# One Helical Face, Many Replacements: An Antibody against a Bacterial Hydrolase

A histidine stands out on the helical face studied here: a partly polar ring that a binder can both hydrogen-bond and cover with an aromatic side chain. It belongs to L-2-amino-thiazoline-4-carboxylic acid hydrolase from Streptoalloteichus hindustanus, and the sequence shown may be one domain of that protein. The binder is an antibody Fv, with a heavy chain (HC) and a light chain (LC). Everything said here about structure and binding is computed, not measured.

Target sequence: MAEDTPDPVPTAIRHATERLRRYHRLRALHGASHARELMVREETANQAATLGPLLGADTLATGFARAVPILASLGLVVDFVDVSTGDEDAALELMITCTCLRAAEELGAAEREPVLCDVELAAACRALPVLSAQVLARQTDGRPCCVFRYARRRDANPGVASDPAVDGTHSDQGRGDHDE

Starting design: VH: QVQLVQSGAEVKKPGSSVKVSCKASGGSISNRPIGWVRQAPGQGLEWVGSVLAIFDTTNYARKFQGRVTITADKSSNIAYMELTSLRFEDTAVYYCARRSDDYDEWPNILGLAGMDVWGQGTTVTVSS VL: QSALTQPPSASGSPGQSVTISCTGTYNNIDLGDIVSWYQQHAGKVPKLMIFEVIMRASGVPDRFSGSKSGNTASLTVSGLQAEDEADYYCSSFDLDNLRLVFGGGTKLTVL

This is the structural model for those sequences.
Amino acid sequence: MAEDTPDPVPTAIRHATERLRRYHRLRALHGASHARELMVREETANQAATLGPLLGADTLATGFARAVPILASLGLVVDFVDVSTGDEDAALELMITCTCLRAAEELGAAEREPVLCDVELAAACRALPVLSAQVLARQTDGRPCCVFRYARRRDANPGVASDPAVDGTHSDQGRGDHDE
Amino acid sequence: QVQLVQSGAEVKKPGSSVKVSCKASGGSISNRPIGWVRQAPGQGLEWVGSVLAIFDTTNYARKFQGRVTITADKSSNIAYMELTSLRFEDTAVYYCARRSDDYDEWPNILGLAGMDVWGQGTTVTVSS
Amino acid sequence: QSALTQPPSASGSPGQSVTISCTGTYNNIDLGDIVSWYQQHAGKVPKLMIFEVIMRASGVPDRFSGSKSGNTASLTVSGLQAEDEADYYCSSFDLDNLRLVFGGGTKLTVL
């Protein structure tokens, strides 16, 4: 028998599988609307803690690109393409591996809902209110890859040179007698 | 199975500082938030703060803001909690904790909401 | 400083069931499903028993169960045994402030 231990499931897919399992549990307990809202609220907290500082960059594409090597180390291959126009700063996220489909396969589930991606997009916009997100293509619809468009308006940005220092990912490295 | 081993007990004077280490083995500290919880003698569990090393992010309980620094050295696989301007009420056992890799290896801050791997605790005594 | 309220003590005889309550708010109990329960024997480190309101941690007997109704989460220990005598802490993750909150603890005595 040439059946070896299969290649390890990438971390990103194990994570998506656990999130889909959680969605099914919550849906069974509370219904789909409540389940989605709870998961969006939870994912909003994650994205506020991890993605907020990335928006300090001059463009969305540049900021999000800082996450590419981190995501690759976790088994998620994405690309970000700058598609900015005049007063709109915009980036495409390109993904050839749909975490929703892979998670459904891992669970043996018949349903192929894009719930995880929908939760992530809604959470990103809630965590980062200047951000809008749009789905251009999904693998759950039979398309060859997923394409999401993120945008923010630059006309409300006065060209401030400093980063927001109050972001949740900003580390306080002070060590002195800072006593309160 | 991931294990957390903490540095030994410390006796400190008021106004000084302490730095407690938390070394992980059997797994990386990079992708999991490491939480710090303390317990004063005869008292309950109290949150101190956390670090999520892969994104270099920290969160501190409001009570400790300005006095605590939580760090992680990914290369040595050691997390640290430093508490400054020590007071008598800081006398406690300080724990580091995290969620095991058995559930999910994704860097998810919500891993703090159910920590099944705990260090043995470090007793810090603040005494004149 | 605890935003979660537990009774300071609970008791039961061997073989009985006991329920420990953990009352919070709409935002930290009712709305979310991220409540956990920890057991701590005297002189020992805390042990995770329940997470996500109802999920038993690995190795935890099924006589330990969790539930939630409104702003109150509950830990039920059925078939009470002497080794269940311990302190029990609920916790919830505050999604707005990204911090863990603990209840004050309940000392469970097995009579």

Residues are numbered sequentially along each chain. The histidine is target H15. In the starting model HC D104 hydrogen-bonds to it and HC W106 lies against it. Nearby, nonpolar L74 and I70 meet the heavy chain, while R41 and E42 lie where the two chains come together. R22 and R25 face the light chain.

Each candidate below is built from the best design so far. Its replacements are kept only if it is predicted to bind better.

## HC E105D + HC L110F

In CDR-H3, E105 hydrogen-bonds to target T11 and forms a salt bridge with R14, while L110 lies against E42. What happens when the acid gets shorter and the leucine becomes aromatic?

This candidate is a poorer predicted binder, so the starting design stays in place. D105 keeps both polar contacts, and F110 spreads from E42 onto A45 and N46. Elsewhere, LC L95 loses its contact with R41. The local contacts look intact or larger, so they do not explain the loss, and the two replacements cannot be separated.

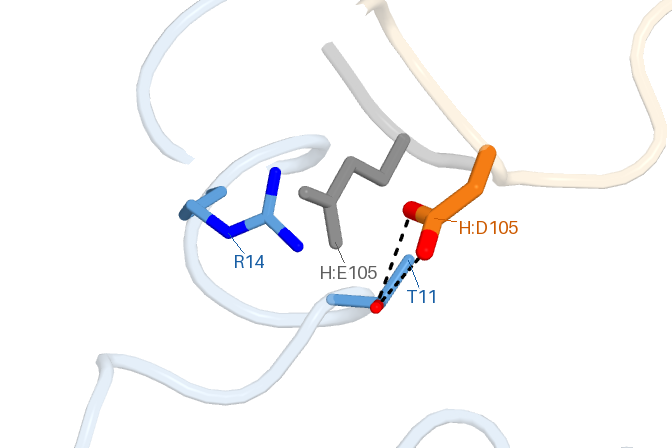
HC E105D near target residues T11 and R14, with the old side chain in gray, the new one in orange and the target's residues in blue. The close-ups each come from a single predicted structure, whose polar contacts are dashed; the text goes by what most predictions agree on, which may be fewer bonds.

## HC N31V + HC N108S + LC L31F

HC N31, in CDR-H1, only grazes target L74. HC N108, in CDR-H3, hydrogen-bonds to N46, and LC L31, in CDR-L1, covers R41. Do these three replacements help together?

They bring a predicted gain, and all three are carried forward. V31 now rests on L74, S108 keeps the hydrogen bond to N46, and F31 covers R41 and E42 while its backbone hydrogen-bonds to R41. LC D96 gives up its salt bridge with R41. Added nonpolar and aromatic surface may be the reason, but no single replacement can claim the gain.

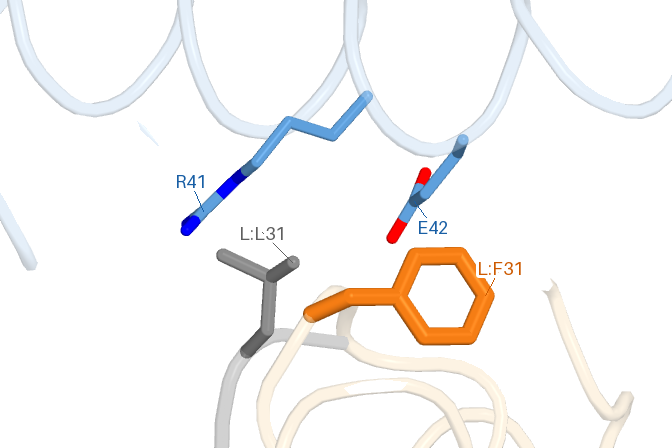
LC L31F beside target residues R41 and E42, with the old binder laid onto the new pose.

## HC E105D + HC P107R + LC D33F

The shorter acid at HC 105 returns, now with arginine in place of HC P107, which rests on target L74, and phenylalanine in place of LC D33 in CDR-L1. Can the interface take all three?

The result is a large predicted loss, and the best design so far is unchanged. R107 leaves L74 and makes only slight contact with H15, N46 and T50. F33 keeps its backbone hydrogen bonds to R22 and E42 and reaches L26, L29 and H30. HC W106 loses A12, and HC F55 loses T50. Replacing a nonpolar contact with a charged side chain at HC 107 may contribute, though the trio hides each share.

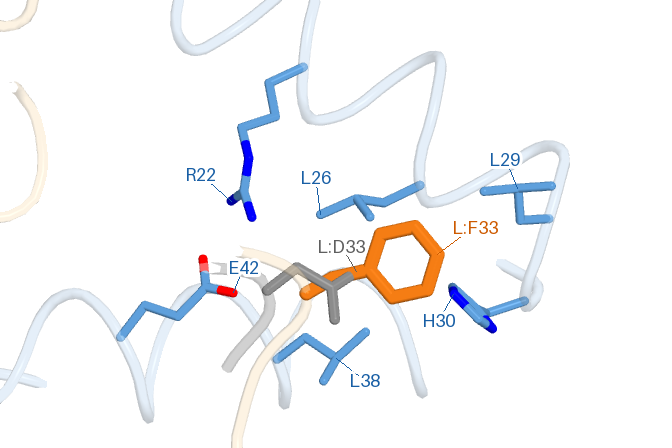
LC D33F among target residues R22, L26, L29, H30, L38 and E42.

## HC W106M + HC P107R + HC S108T

Three neighbors in CDR-H3 change at once. W106 covers target A12, H15 and L74, P107 rests on L74, and S108 hydrogen-bonds to N46. Can methionine, arginine and threonine take over?

This is a poorer predicted binder, and nothing is carried forward. M106 still touches H15 and L74 but loses A12. R107 forms salt bridges with E43 and E120, yet sits close to R19, which has the same charge. T108 holds N46 through its backbone. The binder also settles differently on the target, losing contacts from HC T57 and HC Y103. Repulsion between R107 and R19 is one possible cost, but the replacements remain entangled.

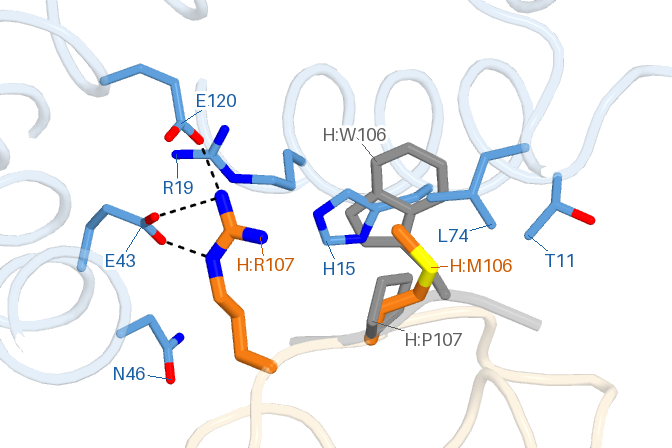
HC W106M and HC P107R near target residues H15, R19, E43, N46, L74 and E120, with the old binder laid onto the new pose.

## HC L110Y

L110, near the middle of the long CDR-H3, lies against target E42 and N46. Would a tyrosine, with its larger ring and hydroxyl, do better there?

On its own, this replacement gives a predicted loss, and L110 stays. Y110 still covers E42 and N46, and its side chain adds a hydrogen bond to the backbone of E42. Farther away, HC F55 loses I70, HC Y103 loses E18 and HC D104 loses R14. The bulkier side chain may disturb its surroundings, but the contacts do not prove it.

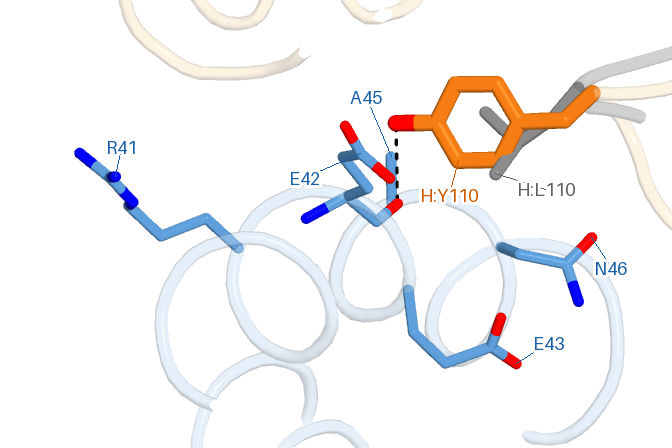
HC L110Y beside target residues R41, E42, E43, A45 and N46.

## HC L110K

The same position now receives lysine, whose positive charge might seem to suit target E42. Does the opposite charge pay off?

It does not: the prediction is a large loss, and L110 remains. K110 makes only slight contact with E42 and no longer covers N46. LC D33 gains a salt bridge with R22, while HC Y103 and HC D104 lose contacts with R14 and E18. A likely reason is that the charged lysine gives up leucine's nonpolar contact without forming a salt bridge in return.

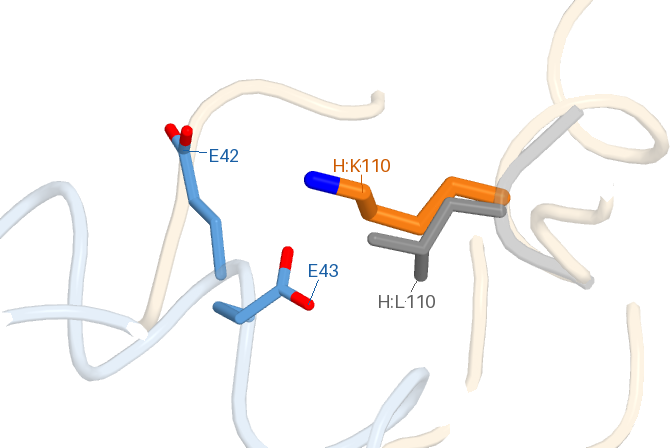
HC L110K near target residues E42 and E43, with the old binder laid onto the new pose.

## LC L95F

In CDR-L3, L95 rests on target A45. What does an aromatic ring do in its place?

It makes a better predicted binder, and F95 joins the best design so far. The ring keeps A45 and extends onto E42. Two neighbors give up a little: HC L110 loses N46, and LC I34 loses E42. Because this replacement stands alone, the gain belongs to it, probably through the broader surface of the ring.

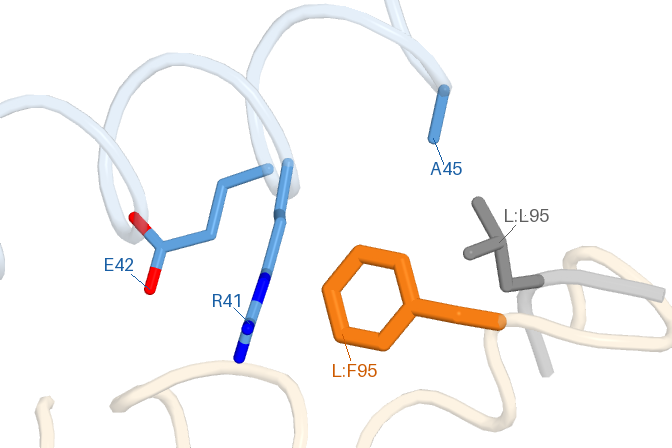
LC L95F against target residues R41, E42 and A45.

## HC W106Q + LC F31D

HC W106 covers target A12, H15 and L74 and hydrogen-bonds to H15, while LC F31 lies on R41. Can a polar glutamine and an acidic aspartate replace these two aromatics?

Together they produce a large predicted loss, so both aromatics stay. Q106 keeps contact with H15 alone. D31 turns to H30, while neighboring LC D30 and LC D33 form salt bridges with R41. The binder's placement shifts, and HC Y103 loses R14 and E18. The new charge pairs probably do not make up for the lost aromatic surface, though the pair cannot be divided.

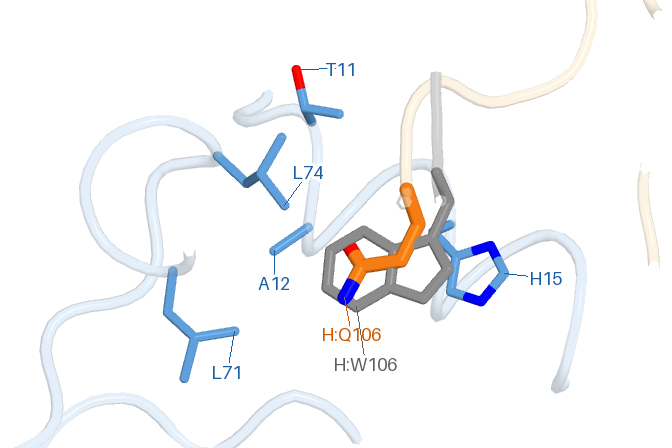
HC W106Q near target residues T11, A12, H15, L71 and L74.

## HC I109K

I109, in CDR-H3, rests on target A45, N46 and A49, and its backbone hydrogen-bonds to N46. What if its side chain becomes a long, charged lysine?

The predicted loss is large, and I109 is retained. The model does not settle on a dependable placement for this candidate, so its new contacts cannot be read. Putting a charge where a nonpolar side chain meets two alanines is a plausible cause.

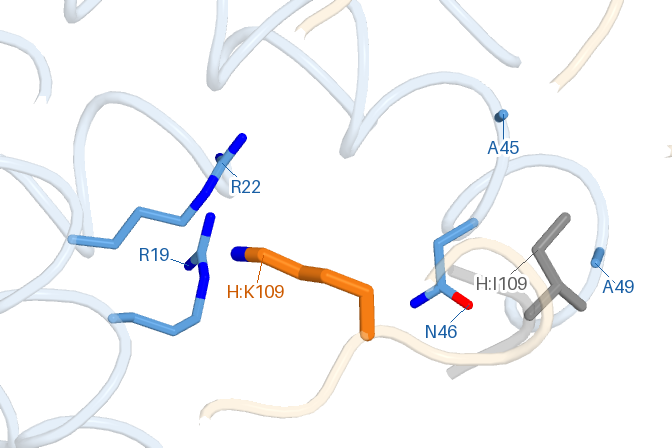
HC I109K near target residues R19, R22, A45, N46 and A49, with the variant laid onto the earlier design's pose.

## HC I54Q + HC Y103D + LC D30L

HC I54, in CDR-H2, lies on target I70. HC Y103 touches E18 and hydrogen-bonds to R14 through its backbone, and LC D30 only brushes R41. What do a polar, an acidic and a nonpolar replacement do together?

They give a large predicted loss, and none is kept. Q54 still reaches I70, and L30 touches R41 as lightly as D30 did. The clearest change is at D103, which keeps only slight contact with R14 and E18. Its negative charge near E18 may be unfavorable, but the combination leaves that unproven.

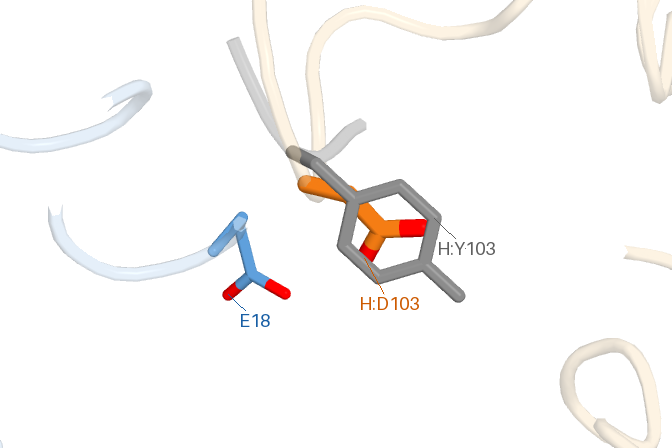
HC Y103D near target residue E18.

## LC Y26M + LC L98T

LC Y26, in CDR-L1, hydrogen-bonds to target R41, and LC L98, in CDR-L3, rests on A45. How much depends on these contacts?

Very little changes: the candidate is predicted to bind about as well as the best design so far, which therefore stands. M26 has no lasting contact with the target, T98 only skims A45, and F95 loses A45 as well. LC I34 gains E42, which may partly compensate.

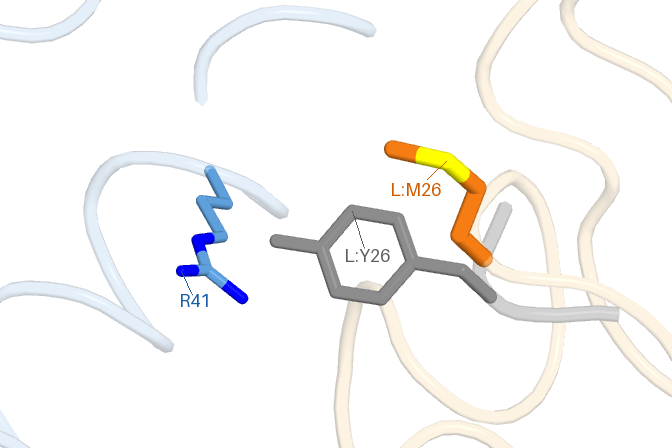
LC Y26M near target residue R41.

## HC F55W + HC P107Y

HC F55, in CDR-H2, covers target T50 and I70, while HC P107 rests on L74. Do two larger aromatics improve this region?

No, the predicted loss is large, and F55 and P107 remain. W55 adds A67 and L71 to its contacts, and Y107 moves to H15 and N46. The binder shifts, HC T57 loses its hydrogen bond to the backbone of A49, and HC D104 now lies near like-charged E18. The larger rings may force that shift, but which one matters is unknown.

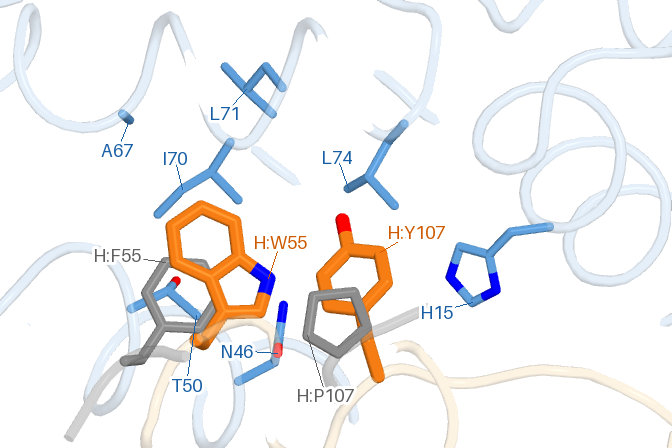
HC F55W and HC P107Y among target residues H15, N46, T50, A67, I70, L71 and L74.

## HC Y103F + LC G32V

HC Y103 touches target E18 and hydrogen-bonds to R14 through its backbone, while LC G32 only grazes L38 and E42. What follows from removing a hydroxyl and adding a small nonpolar side chain?

The prediction is essentially level, so neither replacement is kept. F103 retains just a light touch on R14. V32 covers R41 and E42, but LC F95 loses E42 and LC D33 loses its backbone hydrogen bond there. Gains and losses may simply offset each other.

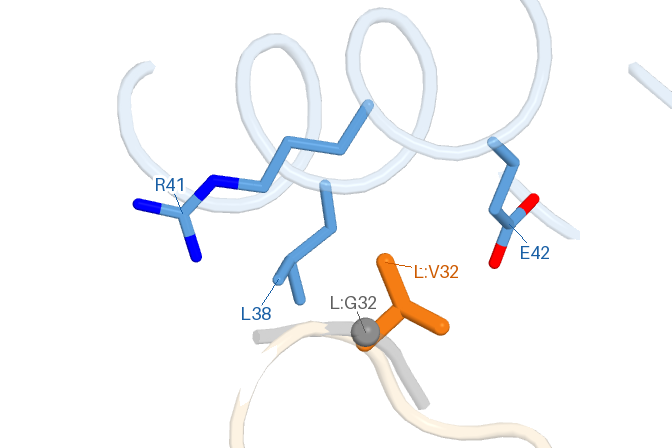
LC G32V near target residues L38, R41 and E42.

## HC Y103F + LC I34L

F103 returns, this time with leucine in place of LC I34, a CDR-L1 residue that only grazes target R22 and E42. Does the new partner matter?

This pairing is a better predicted binder, and both replacements are carried forward. F103 again touches R14 only lightly, while L34 now lies against E42. HC V31 regains L74, HC D104 reaches E18 and HC L110 regains N46, although HC I109 loses A45. Better nonpolar contact may explain the gain, but neither replacement is tested alone.

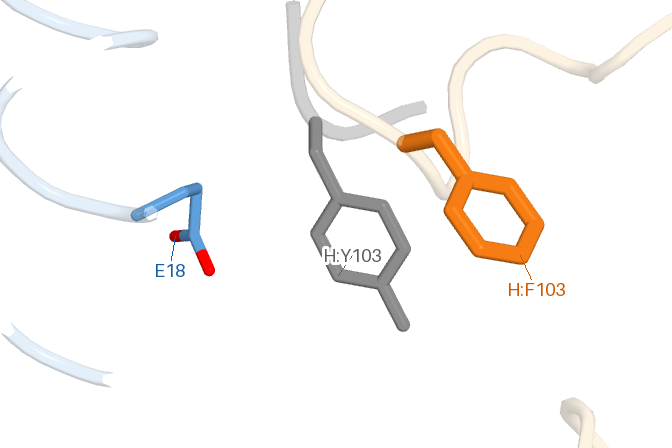
HC Y103F near target residue E18.

## HC T58Q

T58, in CDR-H2, has no lasting contact with the target. Is it therefore free to become a longer, polar glutamine?

Apparently not, since the candidate shows a predicted loss and T58 stays. Q58 makes no lasting contact either, so the contacts do not explain the result.

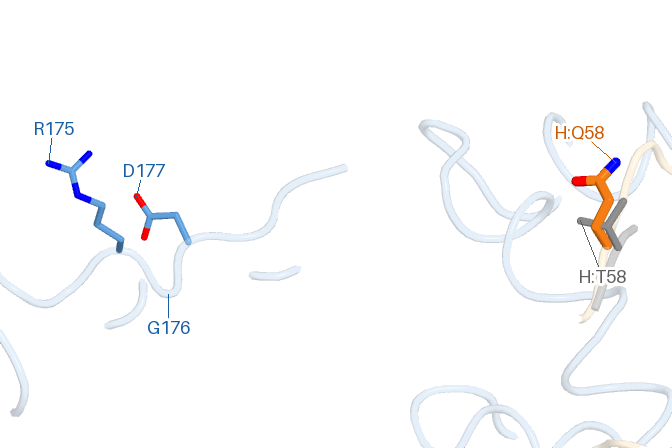
HC T58Q, with target residues R175, G176 and D177 drawn.

## The design that remains

The overall best is the candidate with HC Y103F + LC I34L, which also carries HC N31V, HC N108S, LC L31F and LC L95F. It is a far better predicted binder than the starting design.

Final design: VH: QVQLVQSGAEVKKPGSSVKVSCKASGGSISVRPIGWVRQAPGQGLEWVGSVLAIFDTTNYARKFQGRVTITADKSSNIAYMELTSLRFEDTAVYYCARRSDDFDEWPSILGLAGMDVWGQGTTVTVSS VL: QSALTQPPSASGSPGQSVTISCTGTYNNIDFGDLVSWYQQHAGKVPKLMIFEVIMRASGVPDRFSGSKSGNTASLTVSGLQAEDEADYYCSSFDFDNLRLVFGGGTKLTVL

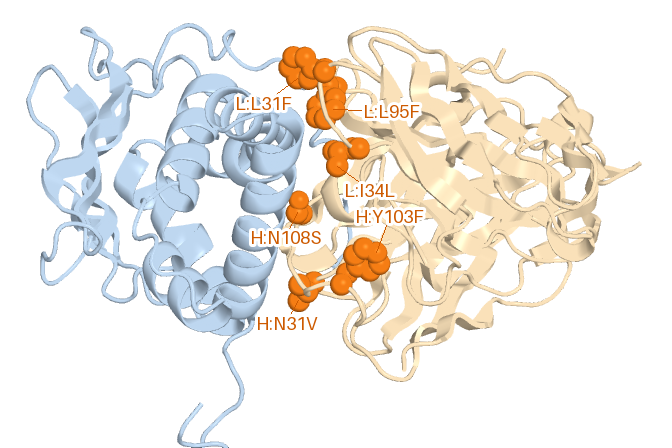
The whole final complex, with the target in pale blue, the binder in pale orange and the side chains that differ from the start as orange spheres.

## What this target wants from a binder

The predictions favor a mostly nonpolar heavy-chain surface with a few polar anchors. HC W106 covers target A12, H15 and L74, and both candidates that replace it lose, though always alongside other changes. HC P107 rests on L74, and arginine or tyrosine there appears only in losing combinations. HC I109 calls for a nonpolar side chain, since lysine alone is costly. At HC L110, leucine is favored: tyrosine and lysine each lose alone, and phenylalanine loses in a pair. HC S108 supplies a hydrogen bond to N46.

On the light chain, aromatic surface suits the region around R41, E42 and A45. F95 is the clearest case because it gains alone. F31 and L34 arrive in winning combinations, so their own shares stay uncertain. LC E52 forms salt bridges with R22 and R25, a sensible charge match that no candidate tests.

The predictions advise against placing charge where nonpolar side chains meet the target, and against assuming that a larger ring or an extra hydrogen bond must help. Even a position without contact, such as HC T58, is not necessarily free to change.